# Editing a nanobody against an XRE family transcriptional regulator

The target was a bacterial transcriptional regulator of the XRE family.

Target sequence: MRKSISDSITKTVRDLNKSGLVDDITLRNIEKLCLPEVKDYSPKKITEIRKRFNLSQAALASVFNISTSTVQKWEQGNKKPTGASRKLLDIMERKGLEALM

Starting nanobody, numbered sequentially along the chain: QVQLQESGGGLVQAGGSLRLSCTASGRTSSTKNMGWFRQAPGKEREFVATVVWIRGITDYADSVKGRFTISRDNAKNTVYLQMNSLKPEDTAVYYCAAARRLVFGAIGGYDYWGQGTQVTVSS

Co-folded model of the target and the binder:
């Protein structure tokens, strides 16, 4: 299911649940069908993942095709990964570095 | 199996430069990256630099960053380590290594090793 359609369906069902028209079980089932779980990554978690693969911040930046400064800000807590970067971290953590290359 | 042959080691004065070469032969298409490690007397072998075959991504140990440059020649299956601004603490046996998996600086992930070449930096 496309992400934009999935987001729209999920928001509608949540609104209906808040108004009592859809029960909690139905809401939970629709959320499982429509959205993959999106992880938030703490600075500590990002550092842990990077070190698990023995990457420097510069090497991680190169793998993700982003600036080294961006990785530094993630690990300092000055910026959060968004969009494609969260997905790339998820893939790297679950399937390993070779899945990204 | 992959065989690795290092060359270019020797004696150099502090502040000088040296270029190491490592040529891979055999089933080289199975390797994903090559790198350089070094071992000083009485110390553990440590990571120096690596280059990934796909995309040419490089990484370096902090102690050599800005002074050493790893590069490759895919046509010759050769990697180079250009070592500039050499210091006495760079004295070590330098080993070329190759990996079938993508491992960057992780020594335990390298499958093939050369015999090593001695680099000695005099003060």
């Amino acid at each position: 299911m496309r992400k934009s359609i999935s987001d729209s369906i999920t928001k509608t069902v949540r609104d209906l649940n808040k108004s009592g028209l859809v029960d909690d079980i139905t809401l939970r089932n629709i959320e499982k069908l429509c959205l993959p779980e999106v992880k938030d990554y703490s600075p500590k978690k990002i550092t842990e993942i990077r070190k698990r693969f023995n990457l420097s911040q510069a090497a991680l930046a190169s793998v993700f095709n982003i600036s080294t400064s961006t990785v530094q800000k993630w690990e300092q807590g000055n910026k959060k990964p968004t969009g494609a970067s969260r997905k790339l971290l998820d893939i790297m953590e679950r399937k390993g570095l070779e899945a990204l290359m | 199996q992959v065989q690795l042959q290092e060359s270019g080691g020797g004696l150099v004065q502090a502040g000088g430069s040296l270029r190491l070469s490592c040529t891979a032969s055999g089933r080289t298409s199975s390797t994903k990256n090559m790198g350089w490690f070094r071992q000083a007397p009485g110390k553990e072998r440590e990571f120096v630099a690596t280059v990934v075959w796909i995309r040419g991504i490089t990484d370096y140990a902090d102690s050599v960053k800005g002074r050493f440059t790893i590069s490759r020649d895919n046509a010759k299956n050769t990697v180079y380590l250009q070592m500039n601004s050499l210091k006495p603490e760079d004295t070590a046996v330098y080993y070329c290594a190759a990996a079938r998996r993508l491992v960057f600086g992780a020594i335990g992930g390298y499958d093939y090793w050369g015999q090593g070449t001695q680099v000695t930096v005099s003060s």

All structures and changes in binding described here came from prediction, and none was measured.

## 1. R101K and F104R

The first design combined R101K and F104R in the binder's CDR3 and ranked worse than the starting nanobody, which remained the reference. One edit conserved a positive charge, while the other replaced an aromatic ring with a charged group. Neither nanobody could be placed reliably on the target, so contacts offered no explanation.

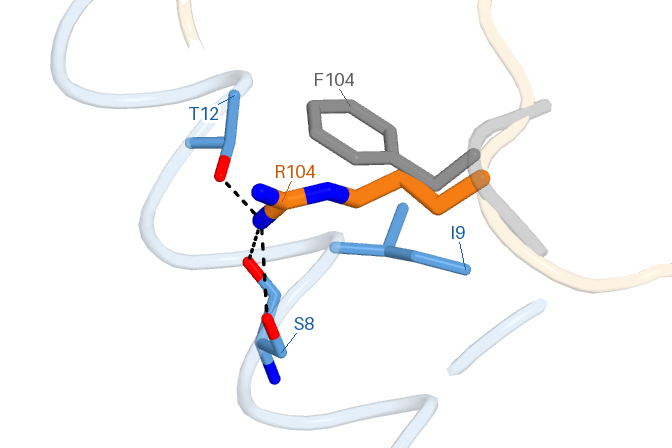
F104R near target S8, I9 and T12, with the old binder laid onto the new pose, the old side chain gray, the new one orange and target residues blue. These views use one predicted model apiece and draw its polar contacts as dashes; some don't hold up in repeat predictions, and the text doesn't count them.

## 2. D59E

D59E in CDR2 was predicted to weaken binding. It kept the carboxylate and lengthened the side chain by one methylene, but the binding mode was uncertain both before and after.

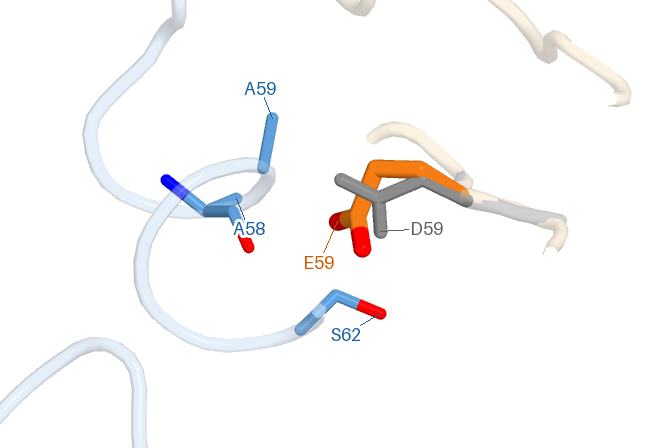
D59E beside target A58, A59 and S62, with the old binder superposed on the new pose.

## 3. G105E

With G105E in CDR3, the design came out behind the reference. Glutamate added a negative charge and restricted a flexible backbone position. Without a dependable complex, the two effects could not be separated.

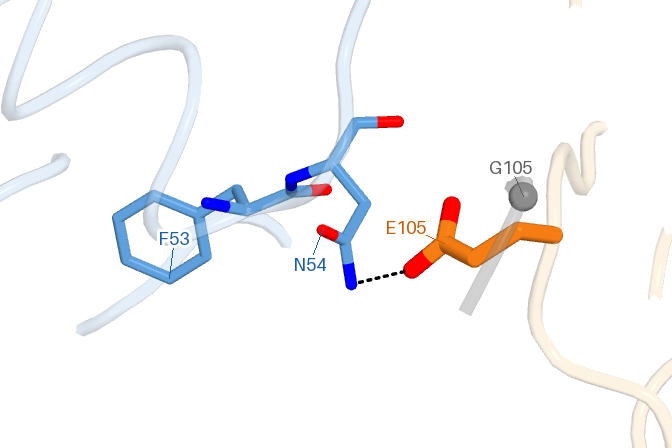
G105E with target F53 and N54.

## 4. R101Y

The CDR3 edit R101Y ranked worse. Trading a flexible cation for an aromatic side chain left the nanobody's placement unresolved, and the loss could not be traced to a contact.

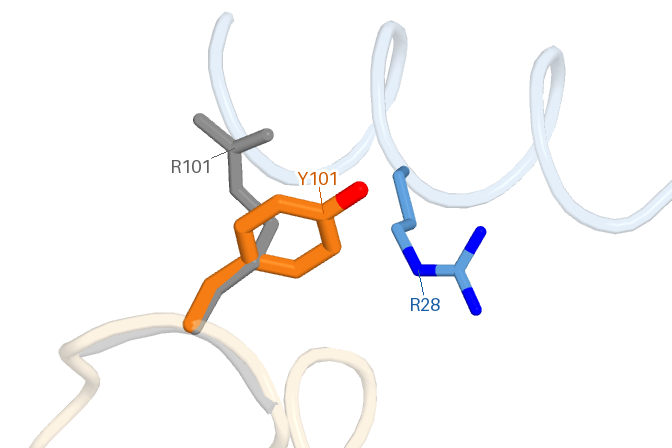
R101Y near target R28, with the old binder fitted onto the new pose.

## 5. I54E and F104V

Together, I54E in CDR2 and F104V in CDR3 were predicted to weaken binding, leaving the starting nanobody as the reference. Both edits reduced the hydrophobic surface of the loops, though no trustworthy pose showed whether that mattered.

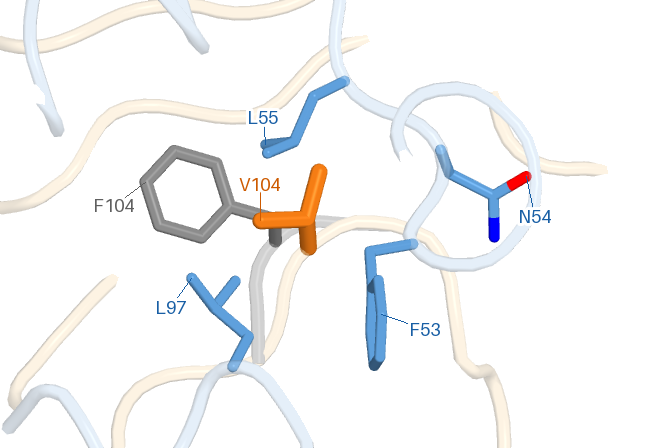
F104V among target F53, N54, L55 and L97, with the old binder overlaid on the new pose.

## 6. L102N and G105R

The CDR3 pair L102N and G105R came out ahead in the prediction and became the reference. Where L102 and G105 had had no assignable partners, there was now a defined interface. Binder N102 hydrogen-bonded to target E98 through both backbone and side chain, and rested against target E98 and M101. Binder R105 only grazed target N54 and S56.

An asparagine amide can donate a hydrogen bond to a carboxylate, which leucine's side chain cannot. That made L102N a plausible contributor, but the edits arrived together and neither could be credited alone.

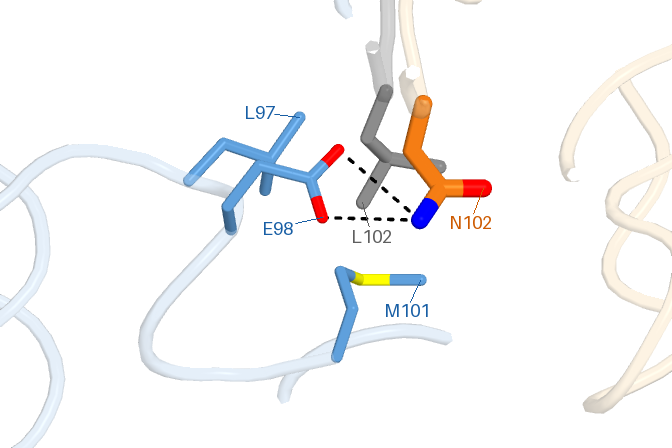
L102N with target L97, E98 and M101.

## 7. F104M

F104M ranked far worse than the new reference. Binder F104 had nestled against a hydrophobic patch formed by target L55, A59, L97 and M101, and with methionine the complex was no longer well defined. Since methionine is also nonpolar, the patch probably favored the broad, rigid shape of the phenyl ring as well as its hydrophobicity.

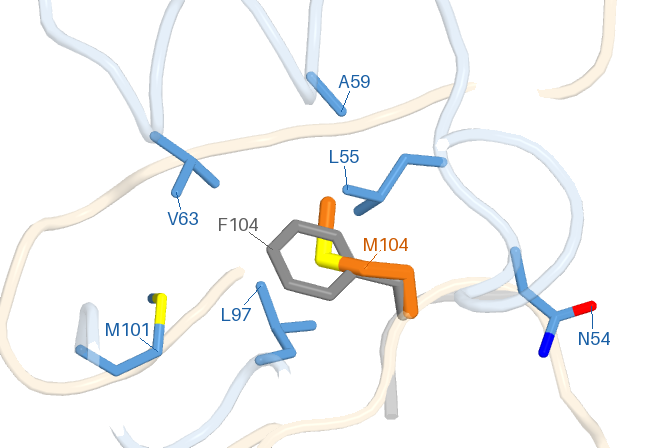
F104M amid target L55, A59, L97 and M101, with the variant laid onto the reference pose.

## 8. R101T

On its own, R101T was predicted to weaken binding greatly and was dropped. Binder R101 had made only marginal contact with target E98, yet the threonine variant had no reliable placement. Loss of attraction between arginine and glutamate may have contributed, but so faint a contact hardly explained so large a fall.

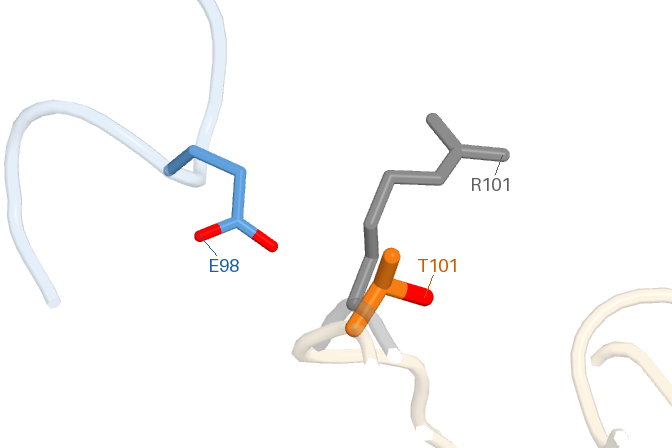
R101T beside target E98.

## 9. N33Q and R101T

Pairing N33Q in CDR1 with R101T gave a design that ranked better, and both edits were carried forward. Binder residue 33 had no consistent target contact as either amide, and T101 skimmed target E98 much as R101 had.

The only difference from the preceding design was N33Q, so glutamine helped when threonine occupied position 101. The contacts did not show why. An indirect effect on how CDR1 supported CDR3 was possible, and N33Q was never tested alongside R101.

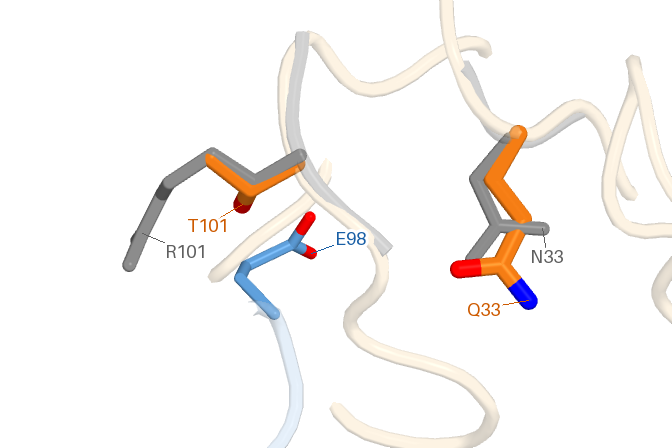
R101T and N33Q, shown with target E98.

## 10. V52T

V52T in CDR2 was predicted to strengthen binding and joined the reference. Both valine and threonine lay against target M101. Threonine preserved the branched shape while exchanging a methyl for a hydroxyl, which might have suited a partly exposed edge of the hydrophobic patch. No new hydrogen bond to the target appeared to account for the gain.

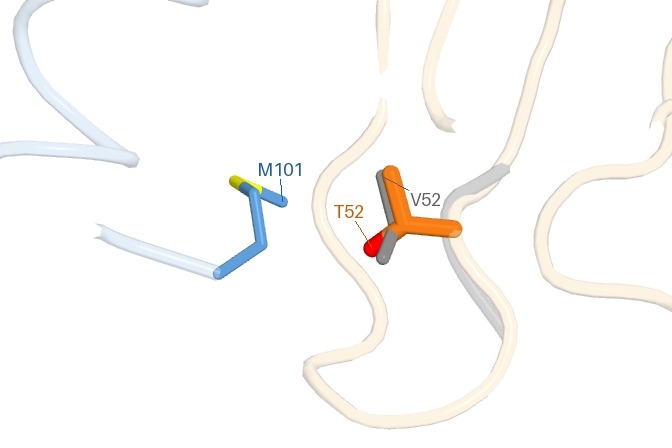
V52T next to target M101.

## 11. I57S and A106T

The design carrying I57S in CDR2 and A106T in CDR3 fell far behind. In the reference, binder I57 had leaned on target S62 and V63, and binder A106 on target N54. After the edits, the pose became uncertain. Serine may have given up useful nonpolar packing, or threonine may have crowded target N54. Neither edit was kept.

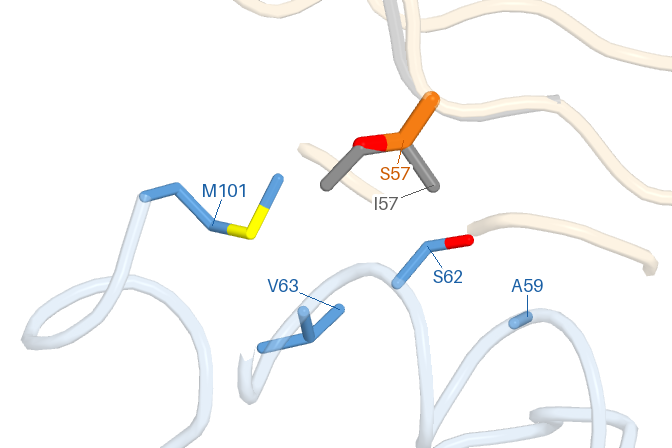
I57S near target A59, S62, V63 and M101, with the variant superposed on the reference pose.

## 12. A106G

A106G ranked better and became part of the reference. Removing the methyl reduced this residue's contact with target N54 to a light touch. However, the neighboring binder R105 now settled against N54 and formed a backbone-to-backbone hydrogen bond with it. Glycine's small size or conformational freedom probably let the loop approach closely enough for the main chains to pair.

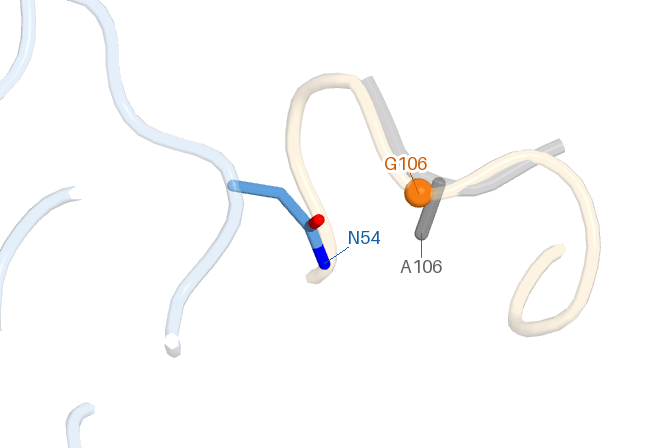
A106G beside target N54.

## 13. I107E

I107E in CDR3 left predicted binding essentially unchanged and was not adopted. Neither isoleucine nor glutamate engaged the target persistently, which likely explained why such a large chemical change was tolerated.

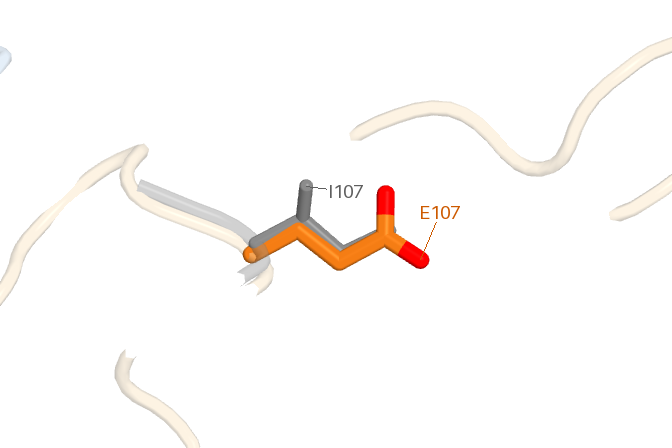
I107E, with no target residue close enough to be drawn.

## 14. V103G and F104Y

V103G with F104Y was predicted to weaken binding sharply, so the reference stood. Binder V103 had only brushed target F53 and N54, whereas F104 had covered target L55, A59, L97 and M101. The variant lacked a convincing pose. Tyrosine could have pushed a hydroxyl into nonpolar surroundings, and glycine could have loosened the loop presenting the ring, but their shares in the loss were unknown.

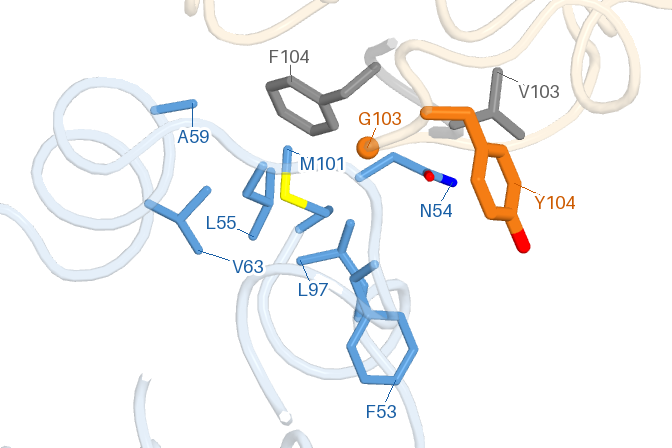
F104Y and V103G near target F53, N54, L55, A59, L97 and M101, with the variant overlaid on the reference pose.

## 15. F104L and R105H

Combining F104L and R105H ranked far worse, and both were discarded. Binder F104 had occupied the hydrophobic patch while R105 contacted and hydrogen-bonded to target N54, but neither replacement could be positioned with confidence. A poorer fit for leucine would agree with the F104M result, although histidine might also have disturbed the loop beside N54.

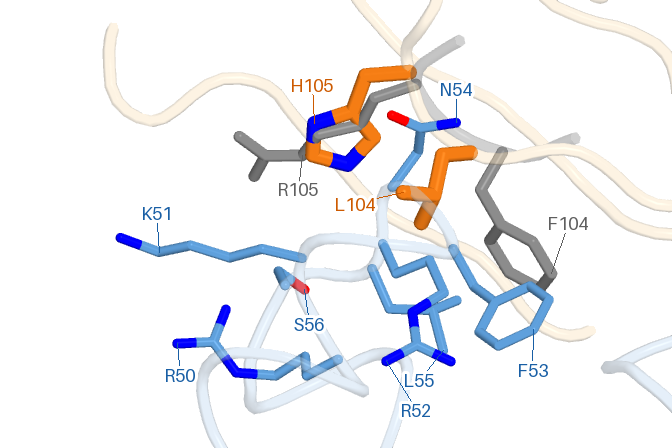
F104L and R105H along target R50 to S56, with the variant fitted onto the reference pose.

## 16. V103A

V103A came out about level in the prediction, and the reference retained valine. Both side chains made only glancing contact with target F53 and N54, so valine's extra bulk seemed dispensable. This did not establish that glycine was harmless in design 14, because alanine constrains a backbone more than glycine does.

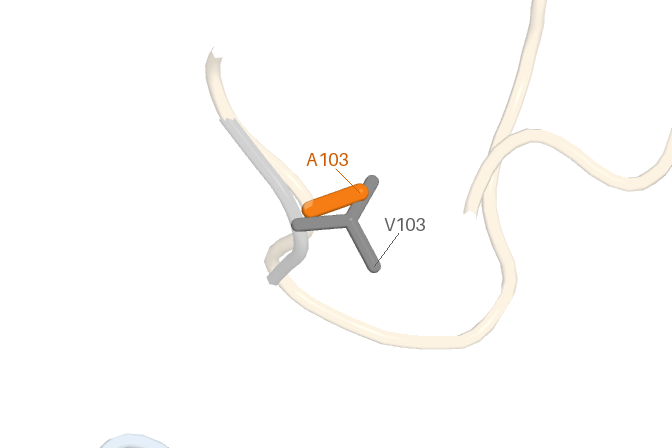
V103A, with no target residue near enough to appear.

## The final design and what the target favored

The best design was design 12, which carried N33Q, V52T, R101T, L102N, G105R and A106G. It ranked far better than the start, and its interface was predicted with confidence.

Final sequence: QVQLQESGGGLVQAGGSLRLSCTASGRTSSTKQMGWFRQAPGKEREFVATVTWIRGITDYADSVKGRFTISRDNAKNTVYLQMNSLKPEDTAVYYCAAARTNVFRGIGGYDYWGQGTQVTVSS

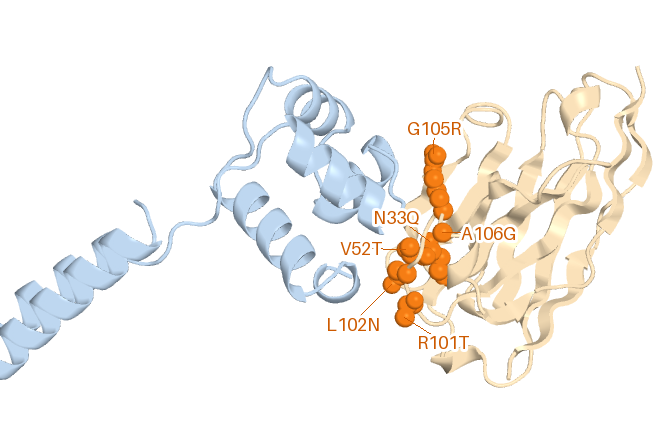
The whole final complex, with the target pale blue, the binder pale orange and side chains that differ from the start as orange spheres.

The predictions favored a hydrophobic center surrounded by polar contacts. At binder position 104, they preferred phenylalanine against target L55, A59, L97 and M101. Branched side chains extended that packing, with binder T52 against target M101 and binder I57 against target S62 and V63.

Around this center, target E98 took hydrogen bonds from the amide residue at binder position 102 and a salt bridge from binder K32. The long side chain of binder R55 lay on target V63 and M101, and this residue hydrogen-bonded to the backbone of target S62, V63 and L100. Binder D59, a short acid, hydrogen-bonded to the backbone and side chain of target S56 and contacted target A59. K32 and R55 were never edited, so their importance rested on the model alone.

The predictions also favored glycine at binder position 106, with the R105 backbone bonded to target N54, and accepted T101 only with Q33. Positions 103 and 107 tolerated alanine and glutamate, respectively, without gain. The clearest thing to avoid was replacing F104, since every design that did so ranked worse, although only F104M isolated that position. The predictions likewise discouraged shrinking I57 while enlarging residue 106 and, in the starting nanobody, placing glutamate at 59 or 105.